A nanobody against a bacterial DUF2188 domain-containing protein

Our target was a DUF2188 domain-containing protein from bacteria, with this sequence: MTKYEYYVVESSFVARVGLGTTERLMPDGSWEDYPDRWEVLTSGRLLESEEQASAKARQLFELSDKRDAEDRK

Our starting nanobody, numbered sequentially along the chain, was this: QVQLQESGGGTVQPGGSLKLSCSAAPELIDNIDTMGWFRQAPGQEREFVAGIYAVNGNTYYADSVKGRFTISRDNAMNAVYLQMNSVKAEDTAVYYCAALLIVYVGGSPTVVTYWGQGTQVTVSS

In silico complex, binder last:
Amino acid sequence: MTKYEYYVVESSFVARVGLGTTERLMPDGSWEDYPDRWEVLTSGRLLESEEQASAKARQLFELSDKRDAEDRK
Amino acid sequence: QVQLQESGGGTVQPGGSLKLSCSAAPELIDNIDTMGWFRQAPGQEREFVAGIYAVNGNTYYADSVKGRFTISRDNAMNAVYLQMNSVKAEDTAVYYCAALLIVYVGGSPTVVTYWGQGTQVTVSS
Repeated sequence: MTKYEYYVVESSFVARVGLGTTERLMPDGSWEDYPDRWEVLTSGRLLESEEQASAKARQLFELSDKRDAEDRK
Repeated sequence: QVQLQESGGGTVQPGGSLKLSCSAAPELIDNIDTMGWFRQAPGQEREFVAGIYAVNGNTYYADSVKGRFTISRDNAMNAVYLQMNSVKAEDTAVYYCAALLIVYVGGSPTVVTYWGQGTQVTVSS
């Protein structure tokens, strides 16, 4: 069974770290390889669960969408 | 004592090749999660270049070097190598070896990063 630890990085995105993998959560719900494992582990804040990670990601995506709409004015 | 030692830097022509080496002190080997290379050009921030995971040997690369650079290791993970092919002027930088160690304290990960002192790579006509 694959075990992941989840991080929020720079209040910008959610990442997960496993054995030999580092991935970023994308808006479509998929995980994409993230090459900077160092950034995730050194700058990220560890989250308590996958559920917390999903909630945080949803919050970040909503803030990004709101900011983009405002910038178009 | 030096924890990581780079070698192999020098001057190379555009389109040429160069191989960098990095050795890790024996006391680091058992705790290494990943090793890799970063680089820093004058006036720029240090940027990730390539890495290799100790557990399975999987490699990962910055987009700017994919297809041109290859990271590899010996089986004991006391040395990693960066094969630089098809080099470009923008590859000119000081290249740093890095080792990331994860130590679990009370079930929580603690991350330690060791850096080499750097080796200069200059791409010049």

Every structure and every change in binding here was computed, not measured.

We began in the binder's CDR2. Following Y53K, predicted binding to the target was reduced. The swap traded an aromatic ring for a flexible, positively charged chain. Neither version could be placed on the target with confidence, so there were no contacts to explain the loss, and the starting design remained the running best.

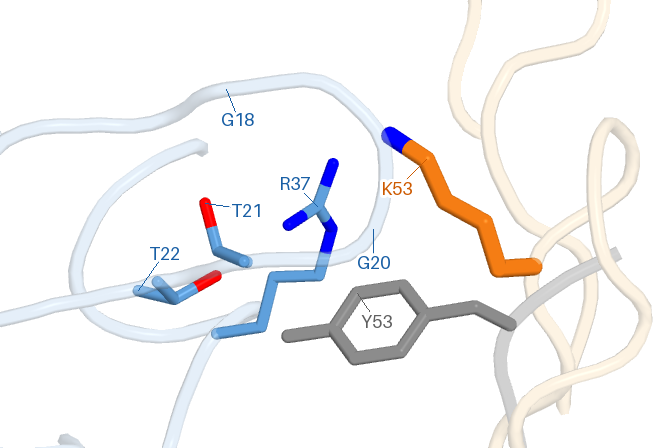
Y53K with target Gly20, Thr21, Thr22 and Arg37, showing the old side chain in gray, the new one in orange and target residues in blue. Throughout, dashed lines are the polar contacts of just the one model drawn; the text goes by what most predictions agree on, which may be fewer bonds.

Modeling suggested that, upon L100V/I102S, the binder lost affinity for the target. Both swaps shortened hydrophobic side chains in CDR3, and the serine added polarity. Less greasy surface could have mattered, but without a reliable pose that was only a guess.

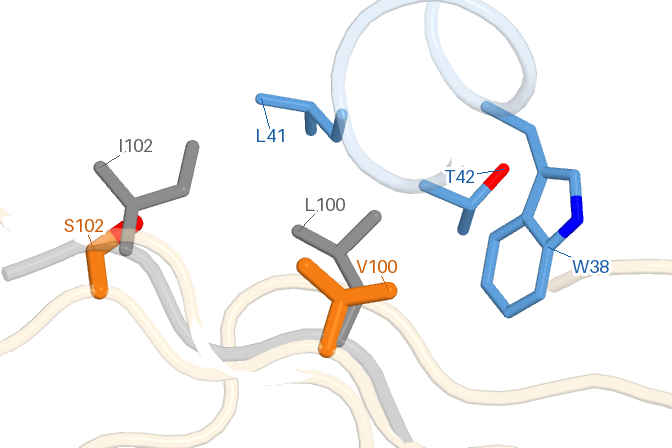
L100V/I102S with target Trp38, Leu41 and Thr42, the two binders superposed.

Carrying A98I, the binder was predicted to bind worse than the running best. A methyl group at the base of CDR3 became a bulky, branched side chain. The binder's placement stayed uncertain, so the cause was unclear.

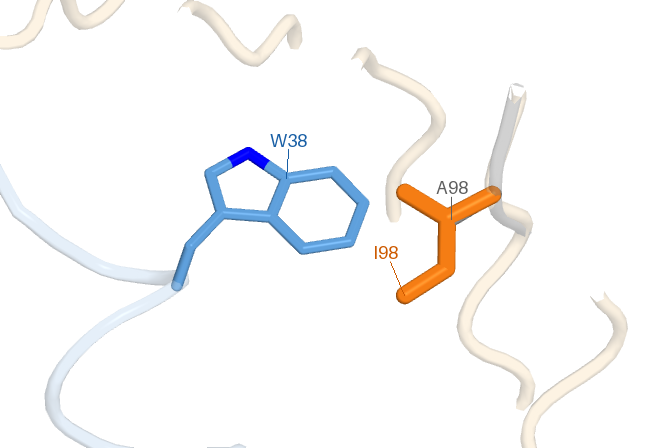
A98I with target Trp38, the two binders superposed.

The computed outcome of Y53G for engagement of the target was a loss. Glycine removed the CDR2 side chain altogether and loosened the backbone. There was still no dependable complex to inspect, although two very different replacements had now fared worse than the tyrosine.

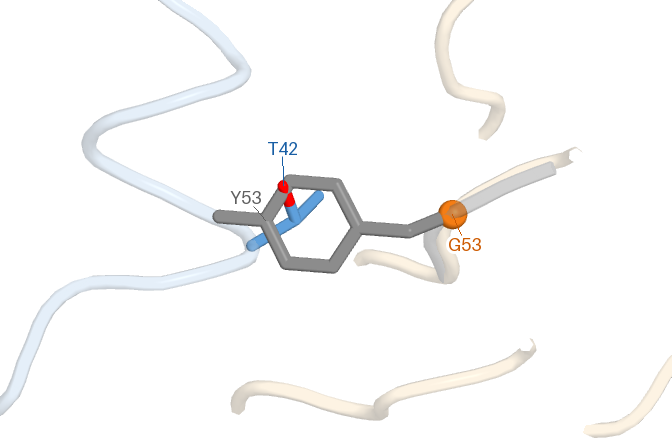
Y53G with target Thr42, the two binders superposed.

Following G36L/P109L, modelled binding was weakened. One leucine added bulk at the end of CDR1, and the other replaced a proline that constrained the CDR3 backbone. With the docking unresolved, neither could be singled out.

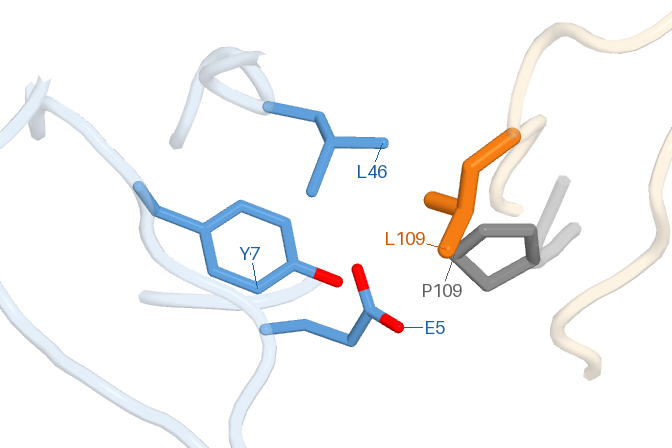
P109L with target Glu5, Tyr7 and Leu46.

Upon A98Y/Y104R, the binder was predicted to lose affinity. This step put a large ring at the base of CDR3 and a positive charge farther along the loop. Again no trustworthy contacts emerged, and we still had the starting design.

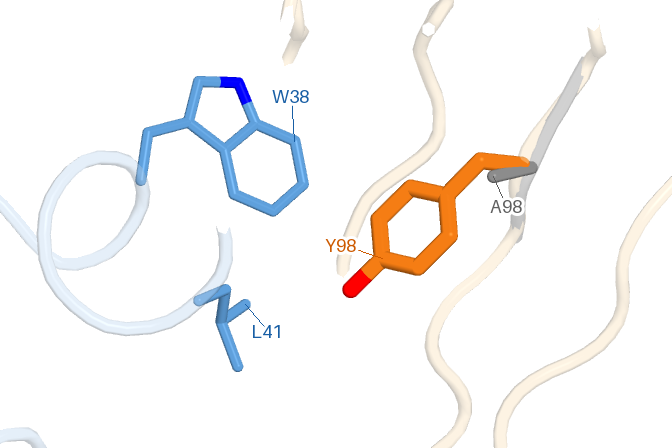
A98Y with target Trp38 and Leu41, the two binders superposed.

Carrying G51T/Y104V, the binder was predicted to bind far better than the running best. For the first time it settled into a credible pose. Thr51, in CDR2, rested against the target's Trp38, in a helix, offering a small surface where glycine had no side chain. Val104, in CDR3, made no lasting contact. The threonine may have helped seat the tryptophan, or losing the tyrosine may have let CDR3 rearrange; this step could not separate the two. Both swaps were carried forward.

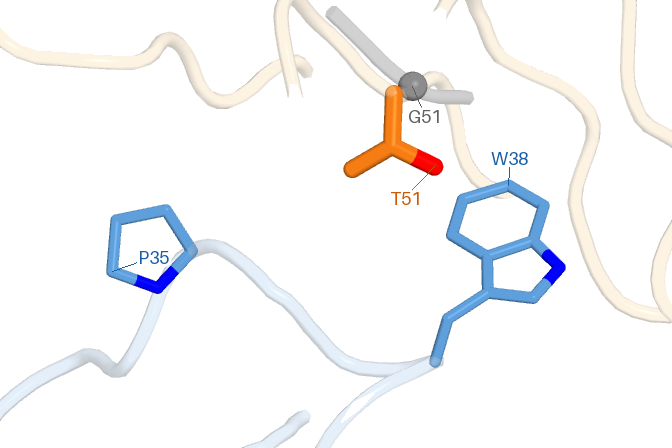
G51T with target Pro35 and Trp38.

The predicted outcome of D33S/L100I was a large loss. In the running best, the binder's Asp33, in CDR1, formed a salt bridge with the target's Arg37, while its Leu100 lay against the target's Trp38 and Leu41. Serine removed the charge, and isoleucine moved a branch closer to the backbone. Either could have undermined the grip on this helix, and the pose became uncertain again.

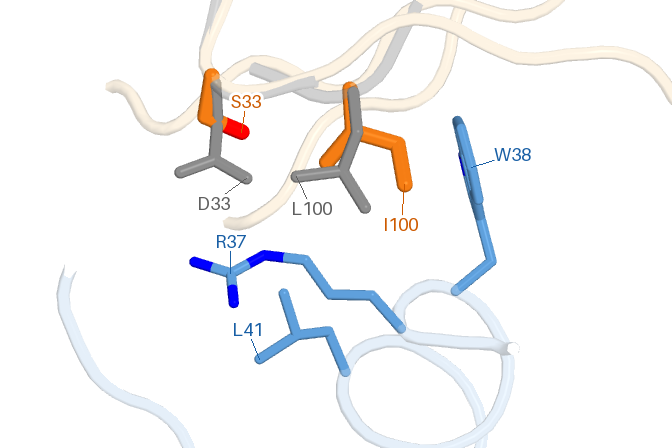
D33S/L100I with target Arg37, Trp38 and Leu41, the two binders superposed.

Following G36S/A98L, predicted binding was sharply reduced. The binder's Gly36 had grazed the target's Trp38, and its Ala98 had sat against the same ring. Both grew, and the variant had no clear placement. My reading was that these small residues left room for the tryptophan, which would also fit the earlier losses with larger side chains at both positions.

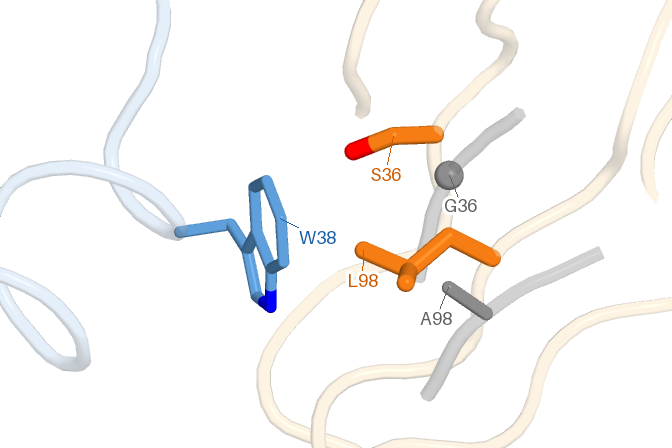
G36S/A98L with target Trp38.

Modeling suggested that, upon D33L/A98F, the binder lost much of its affinity. Leucine could not replace the binder's salt bridge to target Arg37, and phenylalanine put a ring where only a methyl group had met target Trp38. No reliable pose survived. Lost charge and crowding were both plausible causes.

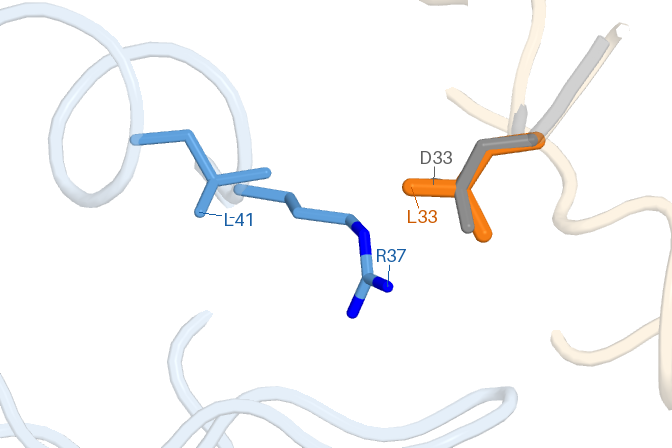
D33L with target Arg37 and Leu41, the two binders superposed.

Carrying D33E/Y53D, the binder was expected to bind far worse than the running best. Its Tyr53 had lain across the target's Gly20, Thr21 and Arg37 and hydrogen-bonded to Thr22. Aspartate offered neither that broad face nor that reach, while glutamate lengthened the binder's salt-bridging side chain at 33. The complex was no longer well defined, and the blame could not be divided.

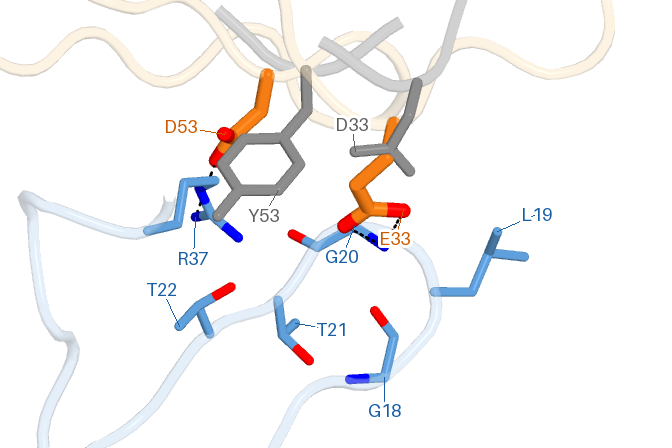
D33E/Y53D with target Gly20, Thr21, Thr22 and Arg37.

The modelled outcome of D33Q was a large loss. Here the binder's position 33 changed alone. Glutamine could still donate and accept hydrogen bonds, but it was longer and neutral, and the pose dissolved. Polarity by itself was apparently no substitute for the aspartate's pairing with target Arg37.

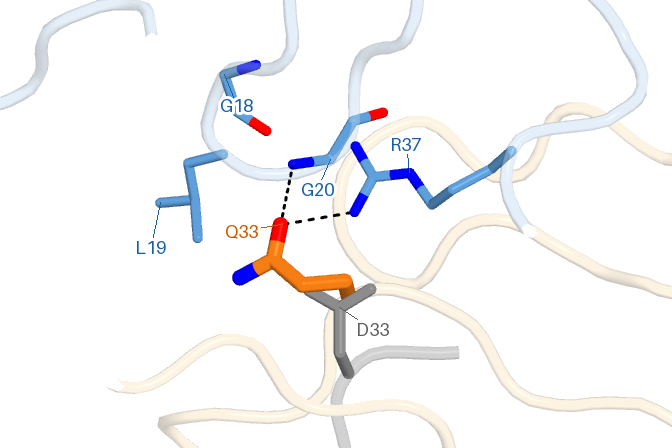
D33Q with target Leu19, Gly20 and Arg37.

Following N58R, predicted binding was enhanced. In CDR2, Asn58 had only brushed the target's Gly20. The longer, positive arginine formed a salt bridge with the target's own Asp33, a different residue from the binder's Asp33, and that new pairing probably drove the gain. The interface also shifted: the binder's Tyr60 met target Asp36 and its Trp115 met target Trp38, while its framework Phe48 drew away from target Pro35, Asp36 and Trp38. This became the running best.

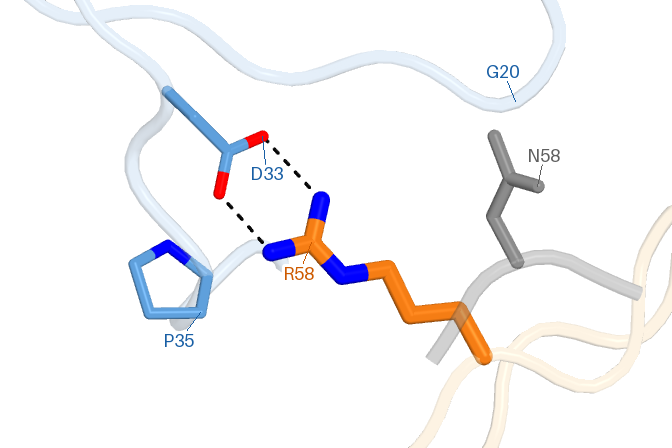
N58R with target Gly20, Asp33 and Pro35.

Upon D33E, the binder lost a great deal of predicted affinity. Glutamate kept the negative charge that had paired with target Arg37 and added just one methylene, yet the binder could no longer be placed reliably. So charge was not enough either. The site seemed to need a carboxylate at the aspartate's particular distance from the backbone.

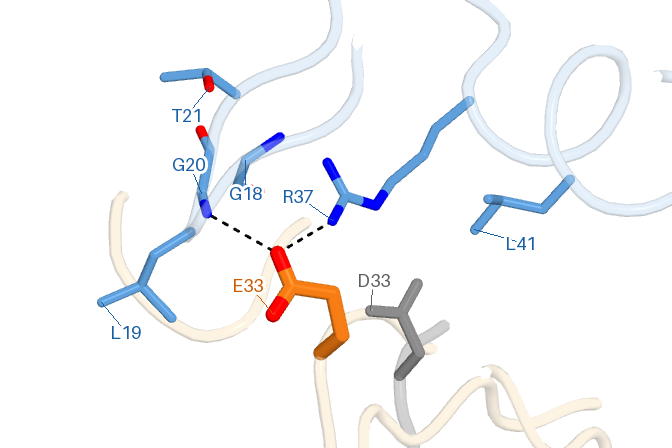
D33E with target Gly20, Thr21, Arg37 and Leu41.

Carrying A99L/V111F, the binder was computed to bind far worse than the running best. In CDR3, Ala99 had been in light contact with target Trp38, and Val111 had nestled against target Leu41. Both replacements were hydrophobic but larger, and the pose was lost. One or both may have overfilled a snug fit.

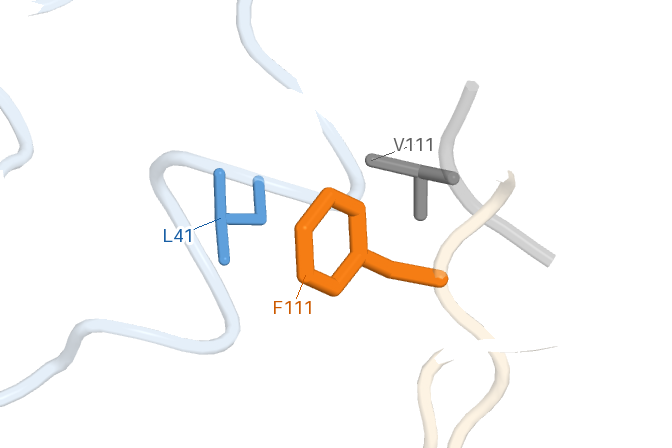
V111F with target Leu41.

The predicted outcome of D33K/N56R was a heavy loss. Lysine put a positive charge where the binder had paired with the positive Arg37 of the target. Arginine replaced a short CDR2 asparagine that had hydrogen-bonded to the backbone of target Gly20. No convincing complex remained. Since even milder swaps at 33 had been costly, this told us little about position 56.

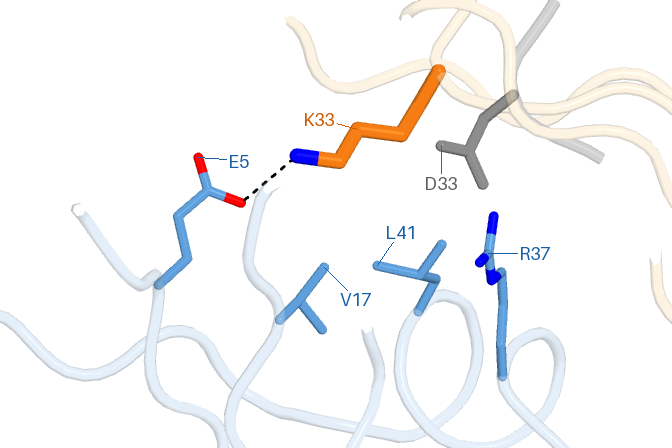
D33K with target Glu5, Val17, Arg37 and Leu41.

Following Y60G/V104R, modelled binding was enhanced. The binder's Tyr60 had leaned on target Pro35 and Asp36, whereas glycine only skimmed Pro35. Val104 had had no steady partner, but arginine reached a salt bridge with Glu5, on a target strand. Elsewhere, the binder's Thr34 gained packing and a hydrogen bond with target Arg37, and its Phe48 returned to target Pro35, while its Thr51 and Trp115 left target Trp38.

The salt bridge was an attractive explanation, but removing the tyrosine may also have let the binder reseat. Arg104 had appeared earlier in a losing design, alongside Tyr98, so any benefit presumably depended on the rest of the interface. Both swaps joined the running best.

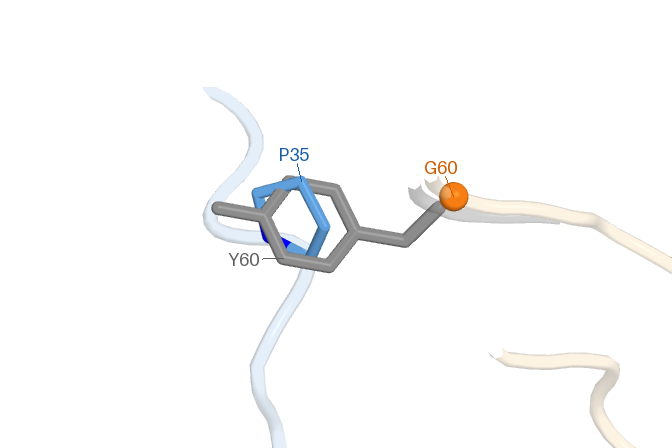
Y60G with target Pro35, the two binders superposed.

Modeling suggested that, upon V103L/S108L, the binder roughly retained its affinity. Neither CDR3 position had been in steady contact with the target. Leu103 stayed that way, and Leu108 only grazed target Leu46. The added hydrophobic surface apparently found little to bury, and the swaps were not kept.

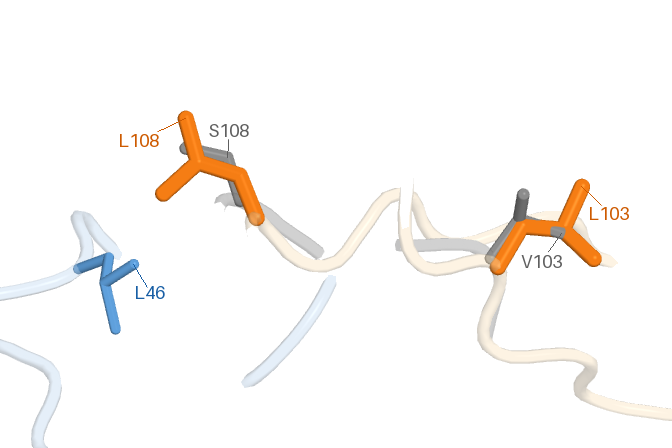
V103L/S108L with target Leu46.

The best design overall therefore carried G51T/N58R/Y60G/Y104R, with position 104 having passed through valine. It was predicted to bind far better than the start, though its interface was modelled with only moderate confidence.

Its sequence was this: QVQLQESGGGTVQPGGSLKLSCSAAPELIDNIDTMGWFRQAPGQEREFVATIYAVNGRTGYADSVKGRFTISRDNAMNAVYLQMNSVKAEDTAVYYCAALLIVRVGGSPTVVTYWGQGTQVTVSS

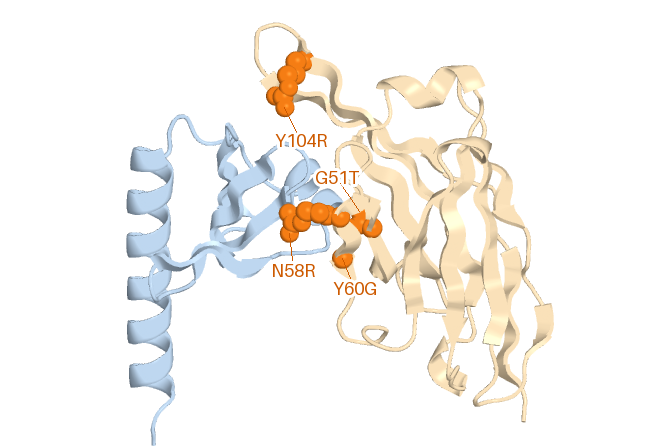
The whole final complex, with the target in pale blue, the binder in pale orange and side chains that differ from the start as orange spheres.

So what did this target want? The predictions favored a close hydrophobic fit around its Trp38 and Leu41. The binder's Phe38, Phe48, Ala98 and Leu100 surrounded the tryptophan, with Thr34 against it and Thr113 adding a hydrogen bond. Its Leu100, Ile102 and Val111 covered the leucine, and its Pro109 met target Leu46. Every design that enlarged binder position 36, 98, 99 or 111 lost predicted binding, although only 98 was changed alone.

Around that core, the predictions favored well-placed charges: a short aspartate at binder position 33 for target Arg37, an arginine at 58 for target Asp33 and, less certainly, an arginine at 104 for target Glu5. Along the target's stretch from Leu19 to Thr22, they favored keeping the binder's Tyr53, with its broad ring and hydrogen-bonding hydroxyl, while Val55 supplied packing and Asn56 and Arg58 bonded to the backbone of target Gly20.

Above all, the predictions argued against replacing the binder's Asp33, even with glutamate. They also argued against giving up its Tyr53 or crowding the target's tryptophan, and they showed no reward for extra hydrophobic bulk at the edge of the interface.